Design review of a minibinder against Brevundimonas glycerophosphodiester phosphodiesterase

The target is a glycerophosphodiester phosphodiesterase from the bacterium Brevundimonas. The site consists largely of loops and mixes charged side chains with hydrophobic patches.

Target sequence: MIAAILTAVLLSSSQPAMSAPPAKPIVIAHRGASGERPEHTRAAYELAIEQGADFIEPDLVMTRDGHLVVRHENEIDETTDIADRPEFADRRTTRAVDGVPITGWFTEDFTLAELKTLRARERLPALRPASAAYDGQEPILTFDDVVEIAREAGARAGRVIGVAPELKHPSHFAALDLPMEDAFVAALERHALTSADAPILIQCFEVGTLERLKARIDAPLLQLMQAGGGPADRPGATYAEMATPQGLAEIARYAEAVGVQDLMVVPRDDAGRALAASSLTVDAHAAGLEVVVWTFRAENLFLPAQYRVGDAPADHGDLEGWLKMIYALGVDAVFSDFPAAAVNAR

The starting binder, a helical protein of 91 residues: MSRREYQAEKLLKEMLRKMKESGTSPEIEDQAEELIYLLYKGRHNDYTSSREFFKELQKLLIEFASDFNKENGGFNSEINELLQELINVMF

Computed backbone of the complex, before any changes:
Amino acid sequence: MIAAILTAVLLSSSQPAMSAPPAKPIVIAHRGASGERPEHTRAAYELAIEQGADFIEPDLVMTRDGHLVVRHENEIDETTDIADRPEFADRRTTRAVDGVPITGWFTEDFTLAELKTLRARERLPALRPASAAYDGQEPILTFDDVVEIAREAGARAGRVIGVAPELKHPSHFAALDLPMEDAFVAALERHALTSADAPILIQCFEVGTLERLKARIDAPLLQLMQAGGGPADRPGATYAEMATPQGLAEIARYAEAVGVQDLMVVPRDDAGRALAASSLTVDAHAAGLEVVVWTFRAENLFLPAQYRVGDAPADHGDLEGWLKMIYALGVDAVFSDFPAAAVNAR
Amino acid sequence: MSRREYQAEKLLKEMLRKMKESGTSPEIEDQAEELIYLLYKGRHNDYTSSREFFKELQKLLIEFASDFNKENGGFNSEINELLQELINVMF
């Protein structure tokens, strides 16, 4: 399906007839080239496209006035300069998000115009000082902005670039009368991204959101899962149960792919060394699902022990070697903060 | 303050409990306790700059992870799984 998306795009561009390219893992730039630029910025997305990424990935949350903005979470202190804005100090509050009390500034309490006055900051300045050098330079983007970046930078690179949006906390926003699904479908219609062959891969951790989207659009859907917990809209369900062959068969009824943590595919031992692969890739493929693995990052802190280089957690290890091992398992795509390495490892 | 800091506090408390049951290095236990206290300060807004607070938290988490990895052989697989989840949550 992800490979079919790229193949369909090539055919729809009126290219001369070519043999289908071999299946190869699709590289999705996780929040852009976020290892090198602040996440979810134009700079991060454009660098990712220059580096050969096939897709760029925005995380979507809602504004008070109903716009889709690009932030990894709806609380934005860590990745923006909002704490430095005295005009917004009174809006700091405590709110339950998916049952967890969180204190900070929430996008649903601001208009788009207010959010556009903010500037982005690197989430991990201790690990990524080169990216942190871009702090204060980049505005907050909308989903519309990201689609336009993919098209403009893709055209400059001579490639069609997909988008892999994640709908964050859709049940939370729905309870606030900010129906994310409606805003999202409207955006897909504006950009002609609703068809099965559109260059898009739509991600969510919540099951119900994907089931409802399946009934409204033909674009490919991806069920996100992680090692712990379960979907916020299915109390009592766990991602561990969803990752069994029976759980995967249920996902296949409404989604085309699963998006899973690397630890679910390749567990690690007591010393952080990569072990033999689990059955998850084989089981998902047997259910007819494509497998997308997250998140591949170059810093030793994130790598299995065999792939670390040197002792410093912030130093870059052998990410390409780790990715080659992952690719050999037959996964269909990866999310990486370092798209050049993920492309080079193919 | 954020969902991930709340999750990190829960993970660190569980790691600390298991480390104490296993008789691990008191230095690693002290680092875990310092991180739990720092997350408590964060939940109570006990800082002057959120940017400097996040930087300090990250530095201590990196140091904890590094020292934990160097203490290899003293921890069971459950504690190592919690460390990997903590890293994934916070970074």

Every structure and binding outcome here is computed, and none is measured. Replacements are always in the binder, and the residues they contact are the target's. Each design modifies the working design, meaning the best one so far.

1. Arg4→His/Ile62→Glu/Gln84→Asp replaces a salt bridge to target Glu78, packing against Ala126, Leu127 and Pro313, and a hydrogen bond to Arg268, respectively. With these replacements, predicted affinity falls sharply. The binder cannot be placed reliably. A lost salt bridge and a charge facing a hydrophobic patch are both plausible causes.

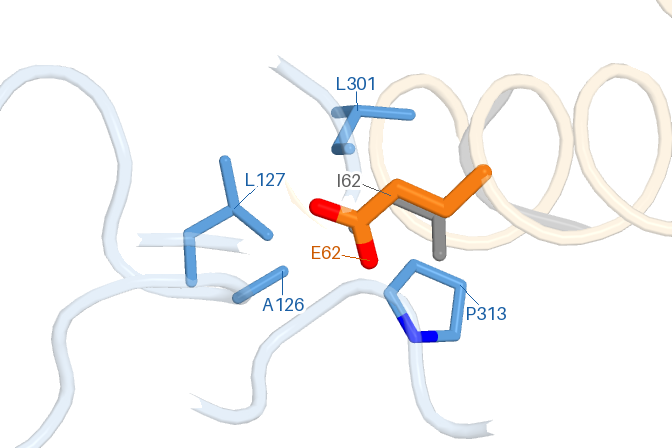
Ile62→Glu, overlaid on the earlier pose near Ala126, Leu127 and Pro313, with the old side chain gray, the new one orange and target residues blue. The close-ups each come from a single predicted structure, whose polar contacts are dashed; some don't hold up in repeat predictions, and the text doesn't count them.

2. Gln58→Met/Asn69→Asp alters helix 3, where Gln58 hydrogen-bonds to the backbone of target Arg123 and rests on Leu124, and Asn69 grazes Arg308. The binder so modified has far lower predicted affinity. No dependable binding mode emerges, perhaps because methionine cannot replace the amide's hydrogen bond, though Asp69 may contribute.

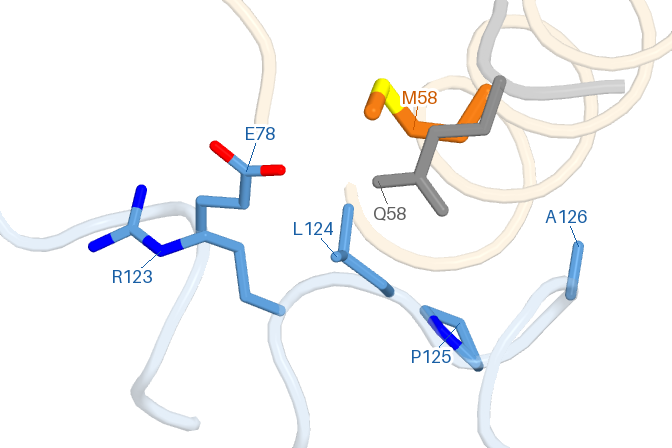
Gln58→Met beside target Arg123, Leu124 and Ala126.

3. Asn45→His/Phe54→Asn/Ile87→Thr changes a hydrogen bond to target Arg92, a ring lying against Asp77 and Glu78, and packing against Leu301 and Phe302. The set leaves predicted affinity about as is and is not kept. His45 rests against Arg92, Asn54 only brushes Glu78, and Thr87 retains Leu301, suggesting that none of the old side chains is essential.

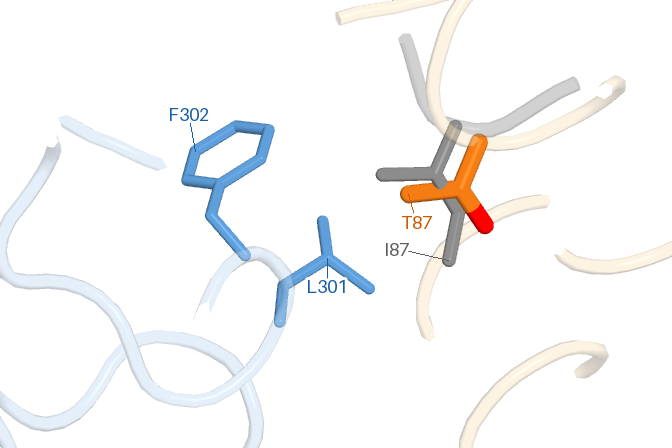
Ile87→Thr beside target Leu301 and Phe302.

4. Arg3→Glu/Arg4→Phe replaces two helix 1 arginines, the first lying against target Ile102 and the second pairing with Glu78. Introducing both is predicted to lower binding greatly. The complex has no reliable arrangement. Trading positive charge for negative probably suits this region poorly, given target Glu78 and Asp98 nearby.

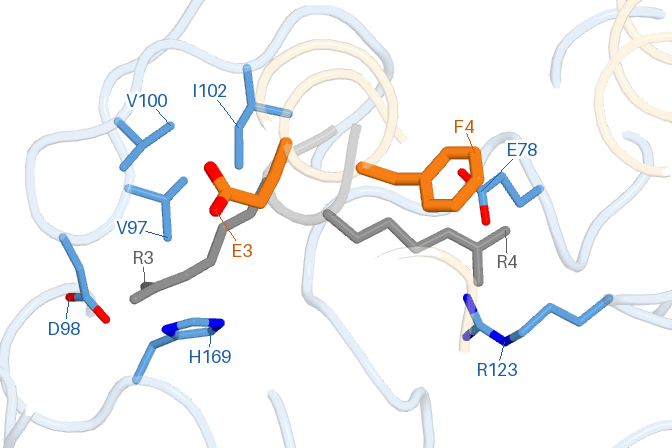
Arg3→Glu/Arg4→Phe near target Glu78, Asp98, Ile102 and Arg123.

5. Met1→Ile/Tyr47→Phe/Phe91→Tyr involves a backbone hydrogen bond to target Thr103, a hydrogen bond to Arg92, and a terminal ring seated among Leu124, Leu301 and Phe302. With these replacements, modelled affinity falls. Ile1 keeps the backbone bond, Phe47 loses its bond to Arg92, and Tyr91 adds contact with Leu127. Either removing the hydroxyl at 47 or adding one among hydrophobic residues at 91 could be responsible.

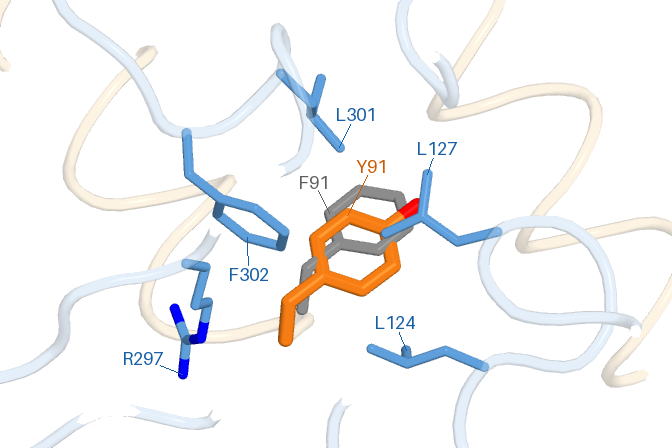
Phe91→Tyr among target Leu124, Leu127, Leu301 and Phe302.

6. Lys55→Glu/Phe91→Tyr combines the same ring replacement with a charge reversal at a lysine lying against target Pro125. Through this modification, predicted affinity drops. Both positions keep their partners, while binder Arg51 leaves Pro125 and Gln58 gains a bond to the Ala126 backbone. These contacts do not clearly explain the drop, although the recurring tyrosine is a suspect.

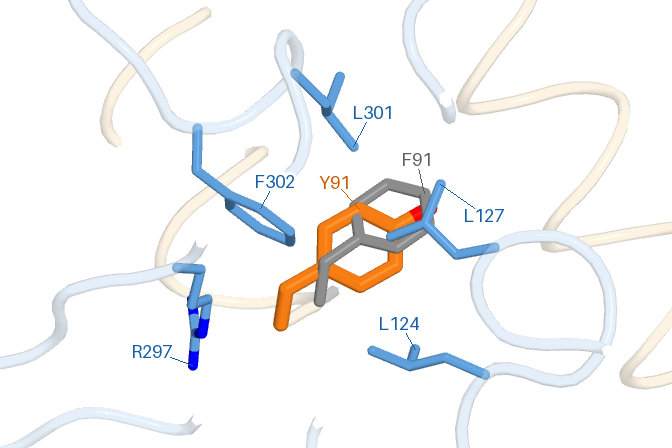
Phe91→Tyr near target Leu124, Arg297, Leu301 and Phe302.

7. Glu5→Leu/Tyr6→Ile removes an acid close to target Glu78 and a ring resting on Val100. The pair leaves expected affinity roughly unchanged and is set aside. Leu5 has no lasting partner, Ile6 skims Pro101, and binder Phe54 and Ile87 lose some packing. Relief of charge repulsion may offset the poorer fit.

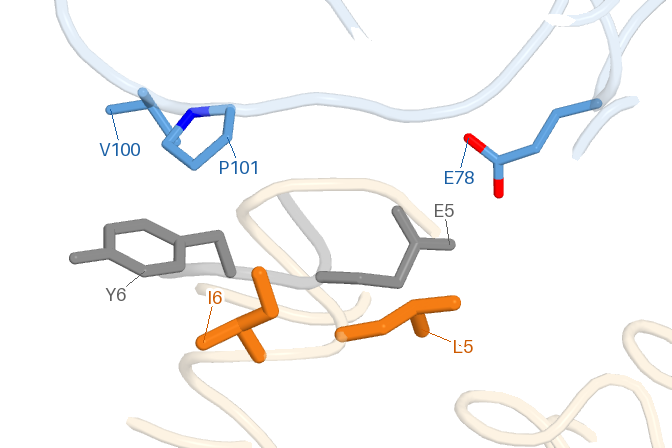
Glu5→Leu/Tyr6→Ile near target Glu78, Val100 and Pro101.

8. Lys55→Val/Asn72→Gln/Ser77→Gln changes the lysine on target Pro125, an asparagine with no stable partner, and a serine whose backbone bonds to Asp270. Introducing them is predicted to raise binding greatly, and this becomes the working design. Val55 stays on Pro125, Gln72 remains free, and Gln77 lies against Asp269 while hydrogen-bonding to the backbones of Arg268 and Asp270. Binder Arg51 also gains a bond to the Glu78 backbone. Glutamine's longer reach at 77 and valine's nonpolar fit against proline may both help.

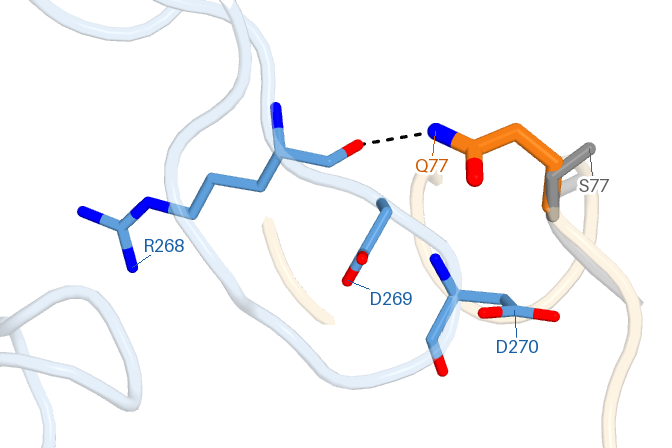
Ser77→Gln beside target Arg268, Asp269 and Asp270.

9. Ile62→Pro/Phe75→Tyr alters the isoleucine on target Ala126, Leu127 and Pro313, and a loop ring that grazes Asp270. With this pair, computed affinity falls steeply. Pro62 touches Leu301 and Pro313 but loses Ala126 and Leu127, while Tyr75 stays peripheral. Proline lacks a backbone NH and probably strains helix 3 as well as covering the patch less well.

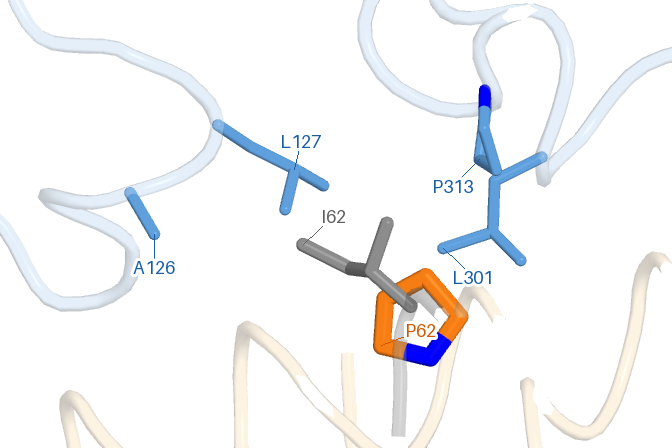
Ile62→Pro among target Ala126, Leu127, Leu301 and Pro313.

10. Asn45→Asp/Ser50→Lys/Phe91→Tyr puts charges at positions that hydrogen-bond to target Arg92 and Asp77, and again alters the terminal ring. Modified this way, the binder loses predicted affinity. Both hydrogen bonds become salt bridges, but Lys50 sits near the like charge of Arg92, and Tyr91 again reaches Leu127. Tyrosine has now accompanied three losses, suggesting that its hydroxyl suits the patch poorly, though it is never tested alone.

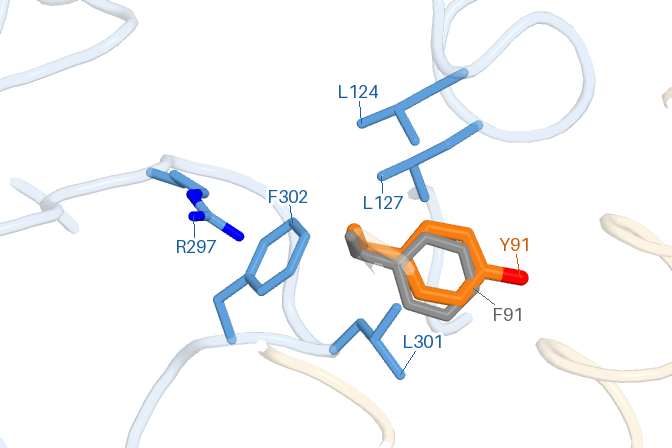
Phe91→Tyr beside target Leu124, Leu127, Leu301 and Phe302.

11. Phe54→Arg/Ser66→His replaces the ring against target Asp77 and Glu78 and a serine touching Pro313. The pair improves predicted affinity and is carried forward. Arg54 forms a salt bridge with Asp77 while lying along Glu78. His66 keeps Pro313 and adds packing and a backbone hydrogen bond at Asp311. A cation likely suits the acidic pair better than a phenyl ring does, although the histidine may share the credit.

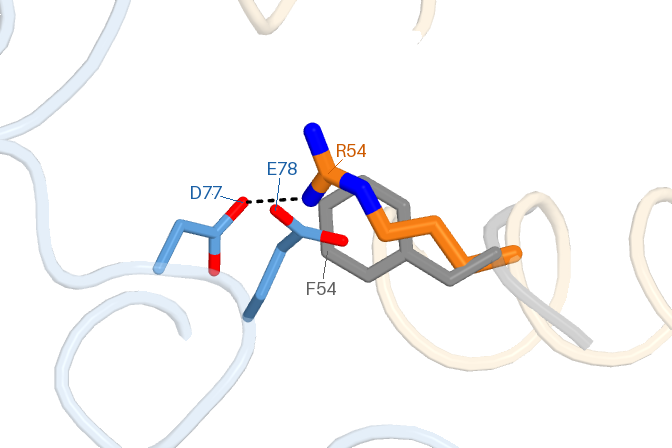
Phe54→Arg beside target Asp77 and Glu78.

12. Arg4→Leu/Met90→Trp changes the arginine paired with target Glu78 and a methionine at the edge of Leu124. Introducing these is expected to lower binding greatly. Neither new residue holds a contact, and binder Arg51 and Asn80 lose bonds to the backbones of Glu78 and Asp270. Histidine, phenylalanine and leucine at position 4 all accompany large losses, which points to the missing salt bridge.

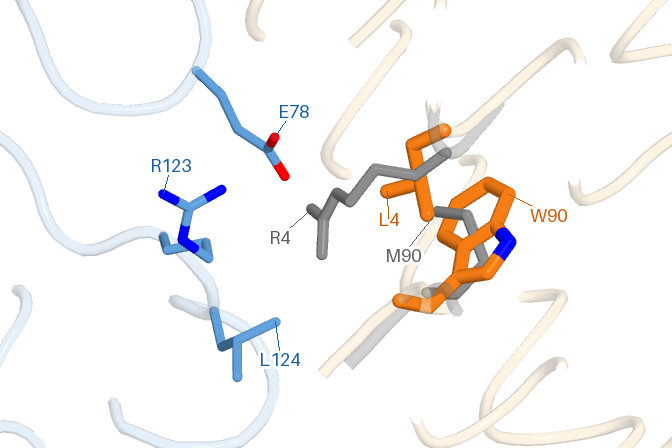
Arg4→Leu/Met90→Trp with target Glu78, Arg123 and Leu124.

13. Ala65→Ile/Asn88→His enlarges two residues in marginal contact, the first with target Leu301 and the second with Gln261, Leu263 and Arg297. With both, predicted affinity rises, giving a new working design. Ile65 meets Pro313 and His88 rests against Trp294. The added packing seems to outweigh losses elsewhere, including the bond from binder His66 to Asp311 and the contact of Ile87 with Leu301.

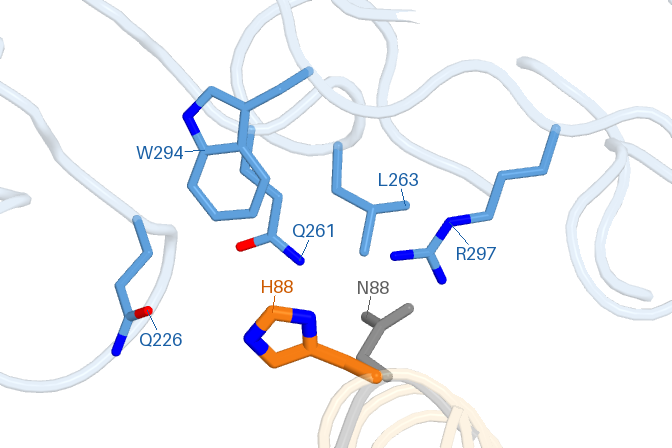
Asn88→His near target Gln261, Leu263, Trp294 and Arg297.

14. Glu5→Tyr/Ile87→Val replaces the acid near target Glu78 and shortens the side chain on Phe302. Through these changes, modelled affinity falls. Tyr5 hydrogen-bonds to Glu78 and Val87 keeps Phe302. Binder Asp46 gains a salt bridge to Arg92, but Tyr6 leaves Val100, and Asn45 and Ser50 lose their hydrogen bonds to the target. The cost may lie in this wider rearrangement.

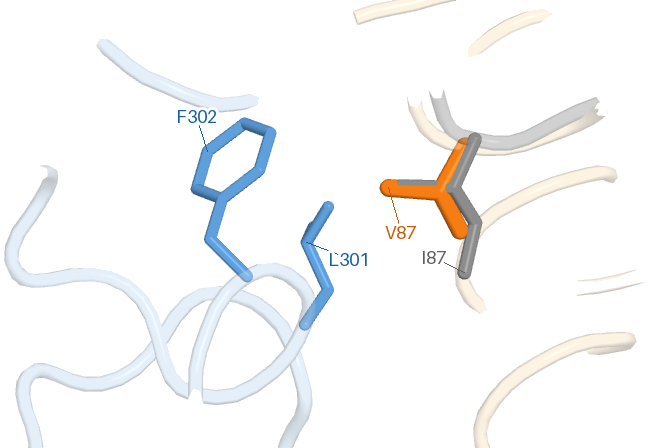
Ile87→Val beside target Leu301 and Phe302.

15. Asp67→Asn/Asn69→Met changes an acid with no regular partner and an amide that brushes target Arg308. The pair leaves computed affinity about level and is not adopted. Asn67 stays free and Met69 settles against Arg308 and Pro313. At target Asp311, binder His66 trades packing for a hydrogen bond and Lys70 loses a salt bridge, so gains and losses may cancel.

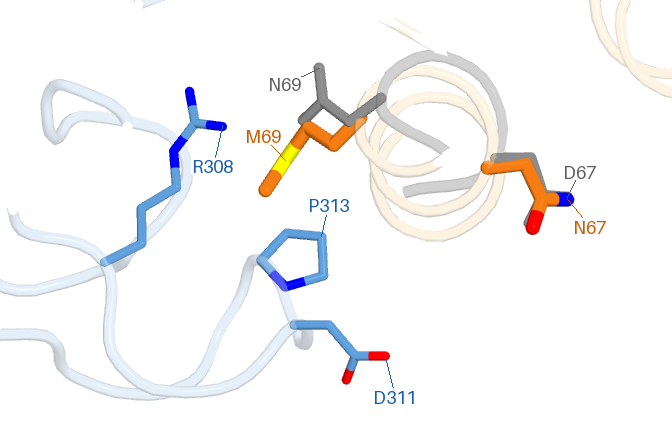
Asp67→Asn/Asn69→Met near target Arg308, Asp311 and Pro313.

16. Arg3→Asn/Arg51→Gln replaces two arginines. Arg3 bonds to the backbone of target Val97 and lies across Val100 and Ile102. Arg51 pairs with Asp135, bonds to the Glu122 backbone and rests on Arg121 and Pro125. Introducing the amides is predicted to lower binding. Asn3 keeps only Val100, Gln51 only hydrogen-bonds to Arg121, and binder Arg54 loses a salt bridge to Glu78. Arginine's length and charge probably both matter.

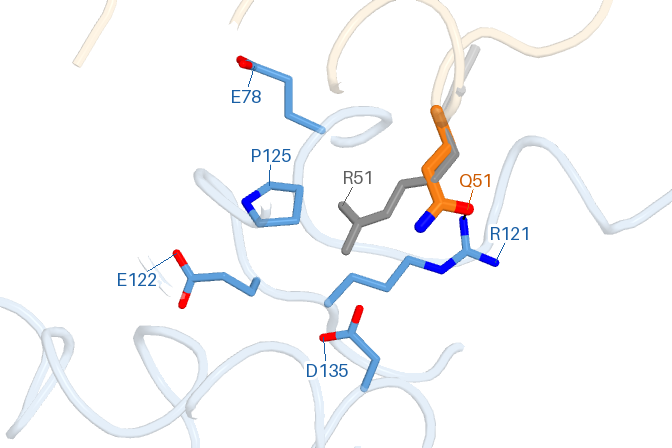
Arg51→Gln near target Arg121, Glu122, Pro125 and Asp135.

The best overall is design 13, which carries Phe54→Arg/Lys55→Val/Ala65→Ile/Ser66→His/Asn72→Gln/Ser77→Gln/Asn88→His. Its predicted binding is far better than that of the starting binder, and its interface is modelled with confidence.

Final sequence: MSRREYQAEKLLKEMLRKMKESGTSPEIEDQAEELIYLLYKGRHNDYTSSREFRVELQKLLIEFIHDFNKEQGGFNQEINELLQELIHVMF

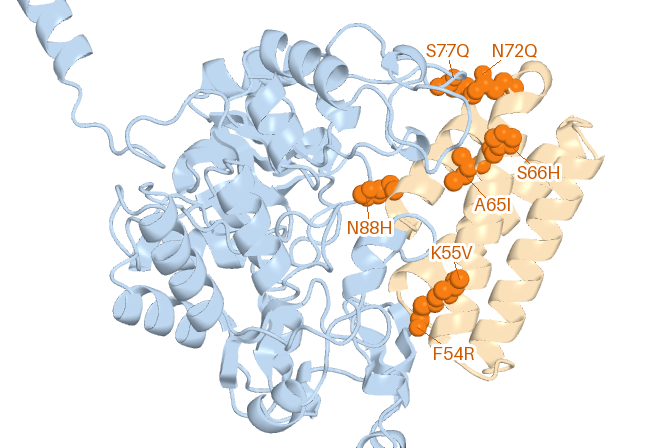
The whole final complex, with the target pale blue, the binder pale orange and side chains that differ from the start as orange spheres.

The predictions favor a binder that meets the target's acids with arginines: Arg4 at Glu78, Arg51 at Asp135, and Arg54 at Asp77 and Glu78. They favor nonpolar side chains on the hydrophobic patches, with binder Ile62 on Ala126, Leu127 and Pro313, Phe91 among Leu124, Leu301 and Phe302, Val55 on Pro125 and Ile65 on Pro313. Binder Arg3, Gln58 and Gln77 supply long side chains that hydrogen-bond to target backbone, while His66 and His88 lay rings against Pro313 and Trp294.

The predictions disfavor removing the charge at binder position 4, an acid or proline at 62, methionine at 58 and tyrosine at 91. Added contacts do not by themselves ensure higher predicted affinity. Because every replacement comes with others, each of these single-position preferences remains an inference.